The target was the protein component of ribonuclease P from Bacillota, part of the enzyme that trims the 5′ ends of precursor tRNAs. Its binding site was largely helical, comprising a stretch from an arginine to a phenylalanine and a second helix presenting alanine, threonine, glutamate and tyrosine.

Target sequence: MEKSKKVQTLKENHLFSRLYSRGKSVSSKTVAVYSMKNYAADGTRVGITVSKSRGNAVVRNRTKRKLREAYRALHPFVKENFLIVIVARQACVSASVADITEDLYNLLQKAALLKNRT

Starting binder, a 122-residue nanobody: QVQLQESGGGLVQAGGSLRLSCAAAGRTSSILDMGWFRQAPGKEREFVGTMLLKFGLTYYADSVKGRFIISRDNAKNTVYLQMNSLKPEDTAVYYCAASLNYDLDTGDADYWGQGTQVTVSS

Backbone model:
């Protein structure tokens, strides 16, 4: 079943670094979001960061999967042509996907990354 | 346990409109999205649209976008499907569906209604 556009990933280390140093940042209990305009205009690209301080590889992979699922649910409503990094905070490790999705929605709205409703 | 009951199906001429309702009963506070699927004879059930209830965000299949509108009442226990500019290709059994996750658009739902027939004549 596929009605959502595929999420394009952010892979380049220098773009992560630029987002952390120059991007707009907003945070919530479970996640933080960094964003900036994608001047290449090749769509919105999303990176996910789960630091080693969040746990071992199993914990980090599970946390990353939860963030992907939360973003997937919201992706159809996100504006085009932004660079976005979603960072897991400590509370993300124990949070449900539903809770993470709520936090992520609020941050995307606060960062003006959501399309106007139609 | 959640129970879903559709109503409002029927026969309508091409170009016409019809509004379906889906009432939810039971443990409805755990529902995160509600939406609609349809199944034409001999075809697989297909996604029509969903509402992410907490956010009021709606998302539609390309085949119905711009013609169908999902809404809900303030009590949050009933969702509607306003179907405008109906085509013979919209003829199907329409199912209300609900999920405990934000994942109706993947084709799996936790709860299904019994279905209501919509027939669009030429």
């Amino acid at each position: 079943m596929e009605k959502s556009k595929k999420v394009q990933t952010l892979k380049e280390n220098h773009l992560f670094s630029r987002l952390y140093s120059r991007g707009k940042s907003v945070s919530s209990k479970t996640v933080a979001v960094y964003s900036m305009k994608n001047y290449a205009a090749d769509g919105t690209r999303v990176g996910i960061t789960v630091s080693k301080s969040r746990g071992n590889a199993v914990v980090r992979n599970r946390t990353k999967r939860k963030l992907r699922e939360a973003y997937r649910a919201l992706h159809p409503f996100v504006k085009e042509n932004f660079l976005i990094v979603i960072v897991a905070r400590q509370a993300c490790v124990s949070a449900s996907v539903a809770d993470i999705t709520e936090d992520l929605y609020n941050l995307l709205q606060k960062a003006a990354l959501l399309k106007n409703r139609t | 346990q959640v129970q879903l009951q559709e109503s409002g199906g029927g026969l309508v001429q091409a170009g016409g409109s019809l509004r379906l309702s889906c009432a939810a009963a039971g443990r409805t506070s755990s529902i995160l999205d509600m939406g609609w699927f349809r199944q034409a004879p001999g075809k697989e059930r297909e996604f029509v649209g969903t509402m992410l209830l907490k956010f009021g965000l709606t998302y539609y299949a390309d085949s119905v976008k711009g013609r169908f509108i999902i809404s809900r009442d303030n009590a949050k226990n009933t969702v509607y499907l306003q179907m405008n500019s109906l085509k013979p290709e919209d003829t199907a059994v329409y199912y209300c569906a609900a999920s405990l996750n934000y994942d109706l658009d993947t084709g799996d739902a936790d709860y299904w209604g019994q279905g209501t027939q919509v027939t669009v004549s030429s």

Residues are numbered sequentially along each chain, not by an antibody scheme. Every structure and binding effect described here was computed, not measured.

The nanobody initially engaged the target through CDR2 (Leu52, Lys54, Phe55, Leu57 and Tyr59) and CDR3 (Tyr102 and Asp105). Each round mutated the reference, meaning the best design up to that point, and was compared with it.

## Round 1: Y102F and G107D

In CDR3, Tyr102 lay against target Ala73 and Thr101 and made a backbone hydrogen bond to Arg72, while Gly107 had no lasting contact. With Y102F and G107D, the nanobody was a far poorer predicted binder. It could not be placed reliably on the target. The lost hydroxyl or the new charge on a formerly flexible position could have been responsible.

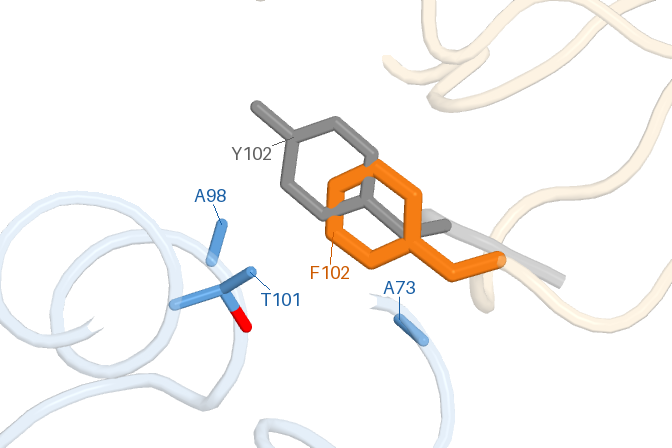
Y102F near target Ala73, Ala98 and Thr101, with the old side chain gray, the new one orange and target residues blue. Throughout, dashed lines are the polar contacts of just the one model drawn; the text goes by what most predictions agree on, which may be fewer bonds.

## Round 2: T106S

T106S removed a methyl group from a CDR3 threonine that grazed target Arg72. The variant scored below the reference. Serine kept no steady contact, suggesting that the methyl helped the loop rest against the arginine.

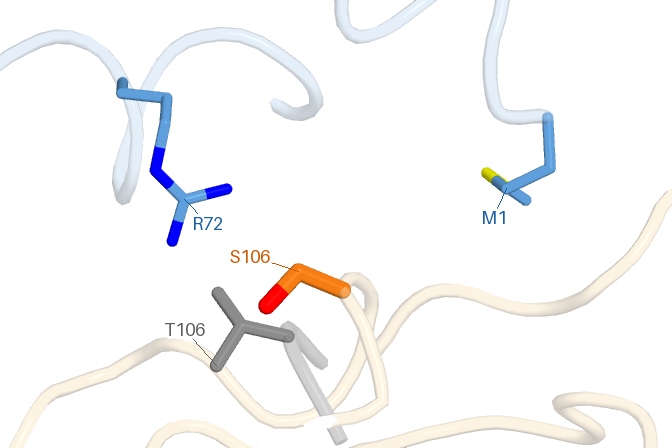
T106S with target Met1 and Arg72.

## Round 3: K54Y and D105Q

Binder Lys54 formed a salt bridge with target Glu102, and binder Asp105 formed one with target Arg72. K54Y and D105Q together were expected to hurt binding severely. No dependable pose emerged, plausibly because both charge pairs were removed, though their separate worth remained unknown.

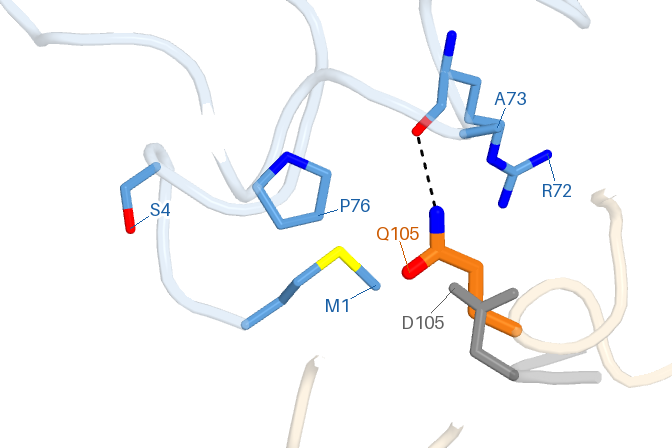
D105Q with target Met1, Ser4, Arg72, Ala73 and Pro76.

## Round 4: F55T

F55T replaced a CDR2 ring that nestled among target Leu74, Thr101, Glu102 and Tyr105. The result was a poorer predicted binder. Threonine reached only Tyr105, and the nanobody shifted, gaining contacts with target Ala73 and Ala98 but losing others, including the salt bridge to Arg72. A short, branched, polar side chain probably suited this spot badly.

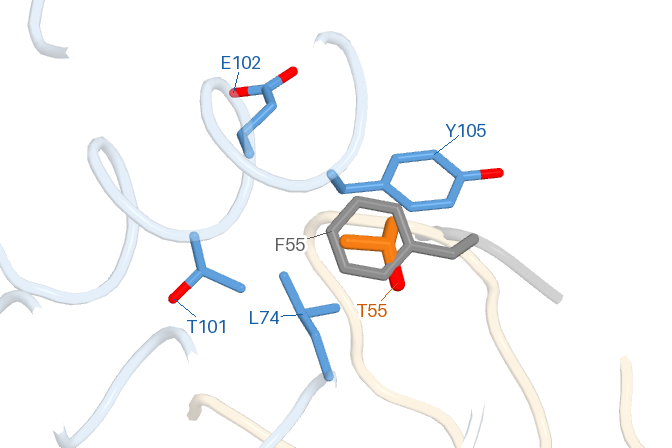
F55T among target Leu74, Thr101, Glu102 and Tyr105.

## Round 5: F55L and Y59K

F55L changed the same ring, while Y59K replaced a CDR2 tyrosine resting on target Pro76 and Phe77. The pair scored above the reference and was carried forward.

Leu55 touched only target Tyr105. Lys59 preserved the tyrosine's packing and added a hydrogen bond to the backbone of target Ala73, despite approaching the positive Arg72. Binder Leu52 left target Phe77, but binder Tyr102 gained packing against target Ala98 and Glu102 and a hydrogen bond to the latter. The new hydrogen bonds may explain the gain, which this round could not assign to either mutation.

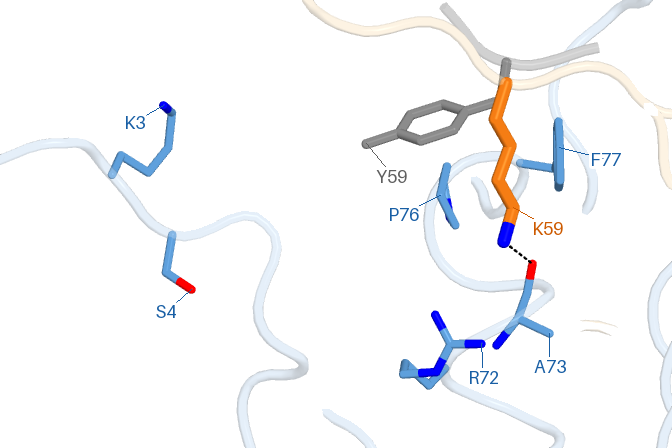
Y59K with target Lys3, Ser4, Arg72, Ala73, Pro76 and Phe77.

## Round 6: K59Y and D103Y

K59Y reverted the lysine that bonded to target Ala73, and D103Y replaced a CDR3 aspartate at the fringe of target Arg72. This design fell far below the reference. Tyr103 packed against target Glu69 and Arg72, but the Ala73 bond disappeared, as did binder Tyr102's contacts with target Ala98 and Glu102. The added packing apparently could not compensate.

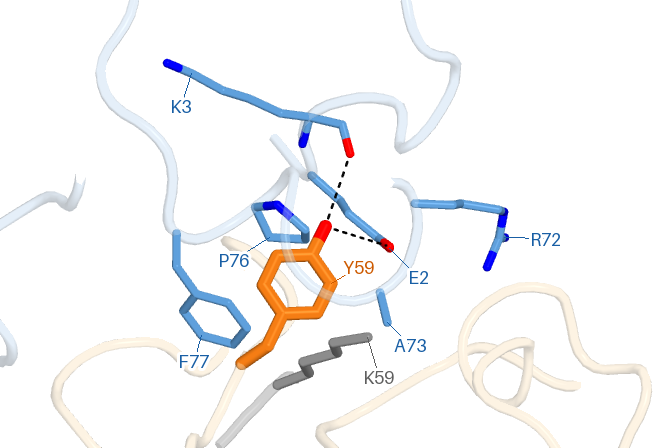
K59Y with target Glu2, Lys3, Arg72, Ala73, Pro76 and Phe77.

## Round 7: L32K

In CDR1, Leu32 only brushed target Ala98. L32K produced a better predicted binder, which became the reference. The lysine's hydrocarbon stem lay against Ala98 and its amine formed a salt bridge with target Glu102, already paired with binder Lys54. A long, positive side chain evidently matched a small nonpolar surface beside an acid.

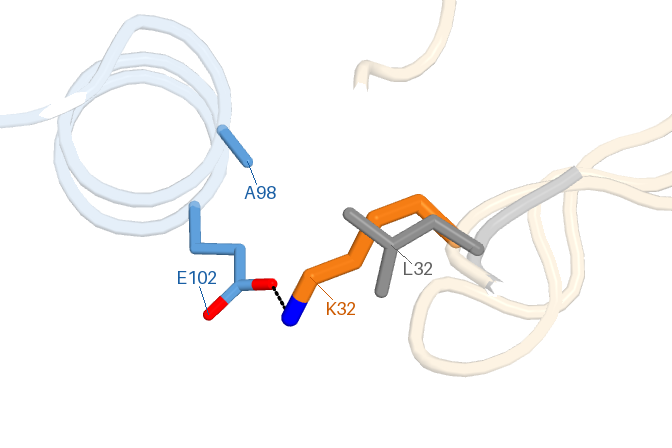
L32K with target Ala98 and Glu102.

## Round 8: L57F and Y102L

Leu57 in CDR2 contacted target Phe77 and Tyr105. Binder Tyr102 now packed on target Ala98, Thr101 and Glu102, with hydrogen bonds involving Arg72 and Glu102. Combining L57F and Y102L was expected to hurt greatly, and the complex had no reliable model. Leucine could not supply tyrosine's side-chain hydrogen bond, and phenylalanine may have crowded the target's rings.

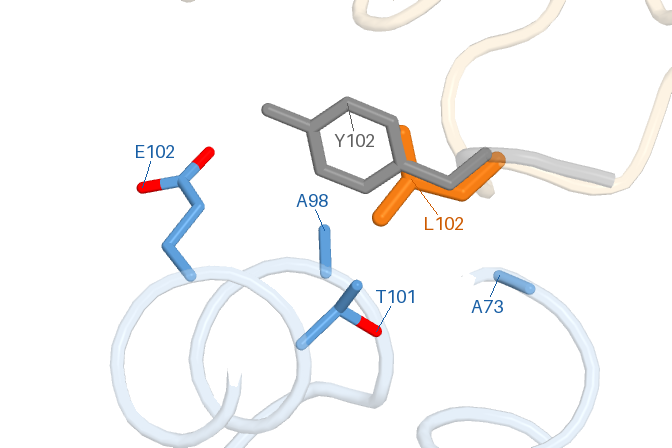
Y102L overlaid on the reference pose, with target Ala73, Ala98, Thr101 and Glu102.

## Round 9: L57P

L57P put proline in place of the binder leucine touching target Phe77 and Tyr105. The variant scored far below the reference, with no trustworthy pose. Proline has less reach and restricts the backbone, so it may have disturbed both packing and loop shape.

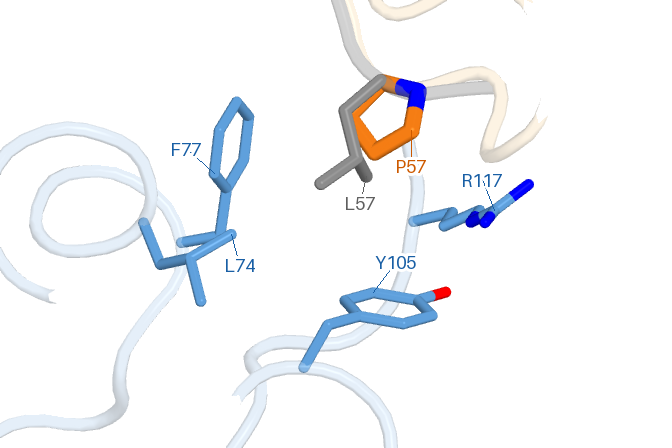
L57P overlaid on the reference pose, with target Leu74, Phe77, Tyr105 and Arg117.

## Round 10: L55S and N101L

Binder Leu55 rested on target Tyr105, while Asn101 in CDR3 skimmed target Val97 and Ala98. L55S with N101L made a much poorer predicted binder whose placement was uncertain. Serine offered little nonpolar surface to the tyrosine, although N101L might also have unsettled CDR3.

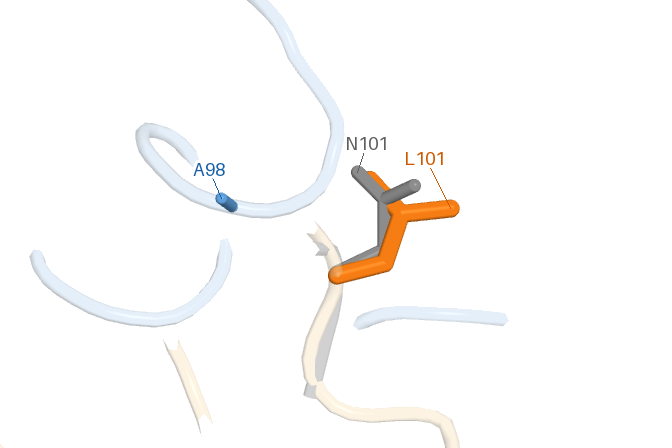
N101L overlaid on the reference pose, with target Ala98.

## Round 11: L57S

L57S introduced a small polar residue where binder Leu57 met target Phe77 and Tyr105. A large loss of binding was predicted, and no convincing pose was found. Since serine lacks proline's backbone restriction, the two results pointed to a shared cause, the loss of leucine's hydrophobic contact.

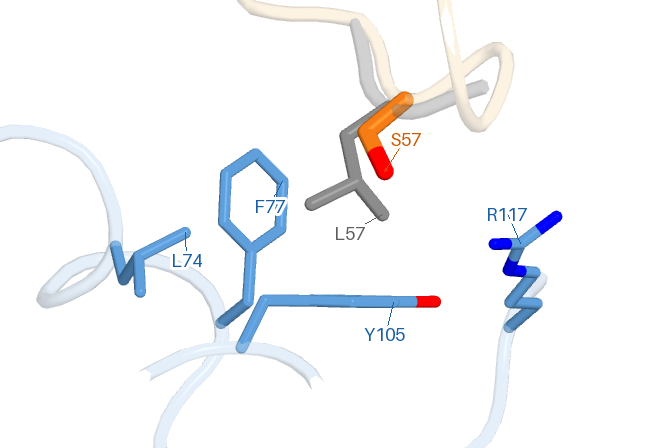
L57S overlaid on the reference pose, with target Leu74, Phe77, Tyr105 and Arg117.

## Round 12: L55I

L55I moved the branch point of the binder side chain lying on target Tyr105. The isomer scored far below the reference and could not be docked with confidence. Isoleucine, like threonine, branches next to the backbone, which may be awkward in this part of CDR2. Hydrophobicity alone seemed insufficient.

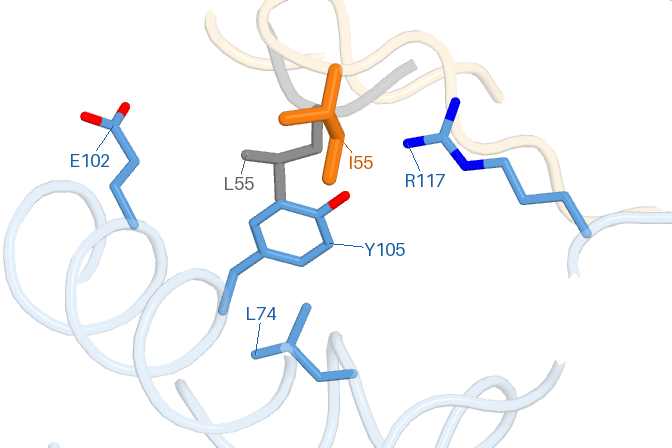
L55I overlaid on the reference pose, with target Leu74, Glu102, Tyr105 and Arg117.

## Round 13: T58I and T106Y

Thr58 in CDR2 made glancing contact with target Phe77, and binder Thr106 by now packed against target Arg72. T58I and T106Y yielded a far poorer predicted binder. Both new residues kept those contacts, but Arg72 lost its salt bridge with binder Asp105 and its backbone hydrogen bond with Tyr102, and no longer lay near Lys59. The bulky Tyr106 may have displaced the arginine, though it was not tested alone.

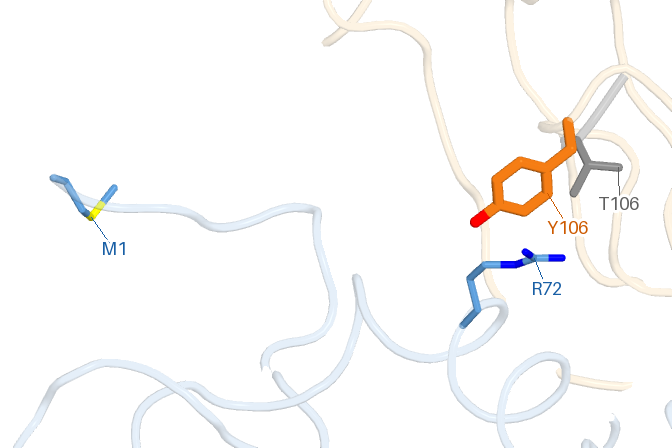
T106Y with target Met1 and Arg72.

## Round 14: G56W

G56W added a large ring system at a CDR2 glycine that scarcely reached target Arg117. The mutation was expected to hurt. Tryptophan made the same marginal contact, so the contacts did not explain the loss; the loop may have needed glycine's flexibility.

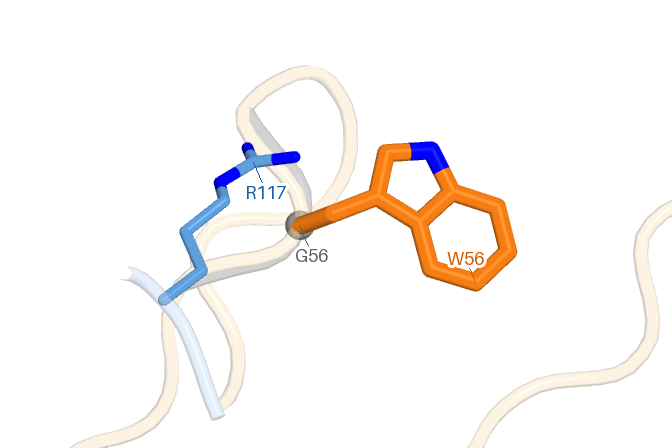
G56W with target Arg117.

## Round 15: K59Y

K59Y, this time alone, replaced the binder lysine that packed on target Pro76 and Phe77 and bonded to Ala73. It scored below the reference. Tyrosine kept the packing and also reached target Glu2 and Lys5, while binder Asp105 gained a salt bridge to Lys5. The missing Ala73 hydrogen bond probably outweighed these gains, supporting a role for Lys59 in round 5.

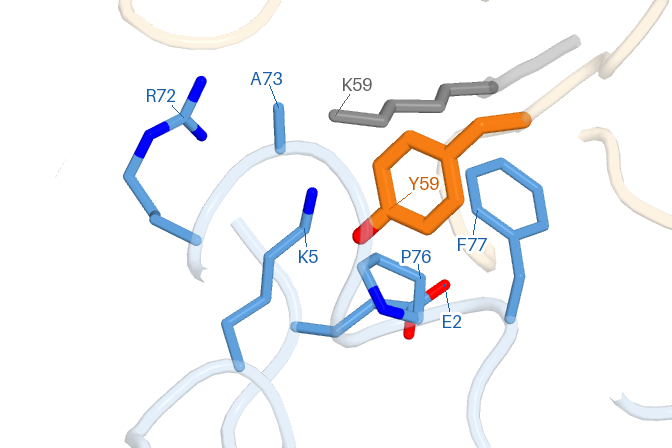
K59Y with target Glu2, Lys5, Arg72, Ala73, Pro76 and Phe77.

## Round 16: L55W and G107N

L55W enlarged the binder residue on target Tyr105, and G107N replaced a glycine that brushed target Met1. Predicted binding was essentially unchanged, and the reference was retained. Trp55 packed on target Thr101, Glu102 and Tyr105 and made a backbone hydrogen bond to Arg117, while Asn107 had no steady partner. These gains were perhaps offset by the loss of binder Lys54's salt bridge and Tyr102's hydrogen bond to target Arg72.

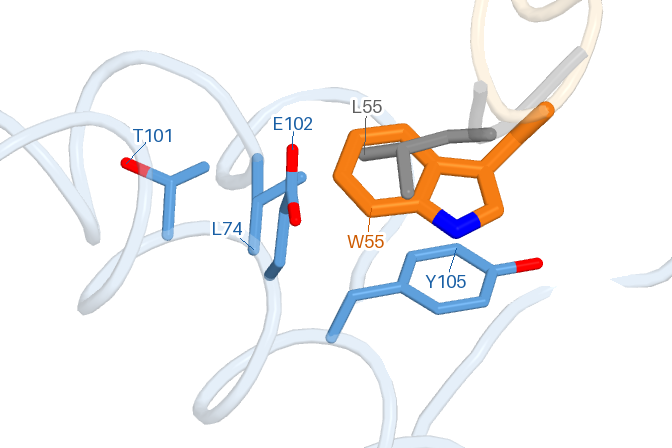
L55W among target Leu74, Thr101, Glu102 and Tyr105.

## The design and its site

The best design came from round 7 and carried L32K, F55L and Y59K. It was a far better predicted binder than the starting nanobody, with a confidently modelled interface.

Final sequence: QVQLQESGGGLVQAGGSLRLSCAAAGRTSSIKDMGWFRQAPGKEREFVGTMLLKLGLTKYADSVKGRFIISRDNAKNTVYLQMNSLKPEDTAVYYCAASLNYDLDTGDADYWGQGTQVTVSS

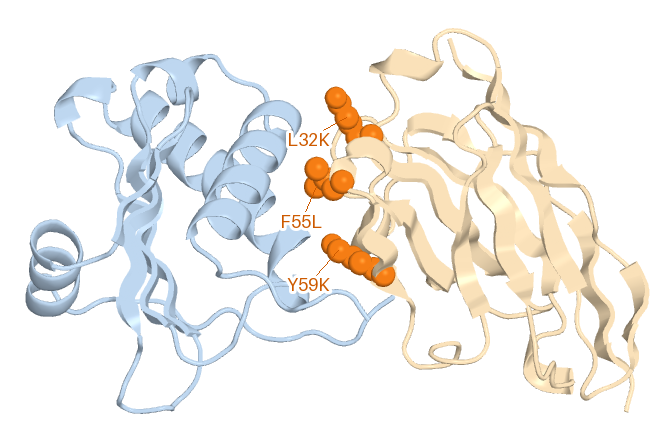
The final complex, with the target pale blue, the binder pale orange and side chains that differ from the start as orange spheres.

The predictions favored polar anchors on both sides of a hydrophobic patch. Target Glu102 was best served by lysines at binder positions 32 and 54 and a hydrogen-bonding tyrosine at 102. Target Arg72 paired with binder Asp105, with the compact Thr106 alongside. At binder position 59, lysine was preferred to tyrosine, probably because it could both cover target Pro76 and Phe77 and bond to the Ala73 backbone.

Against target Phe77 and Tyr105, the predictions favored leucine at binder positions 55 and 57, although 55 also accommodated aromatic rings. They argued against small polar residues at either position, branching next to the backbone at 55, proline at 57, tryptophan in place of Gly56, and extra packing gained at the expense of the salt bridges and hydrogen bonds around target Arg72 and Glu102.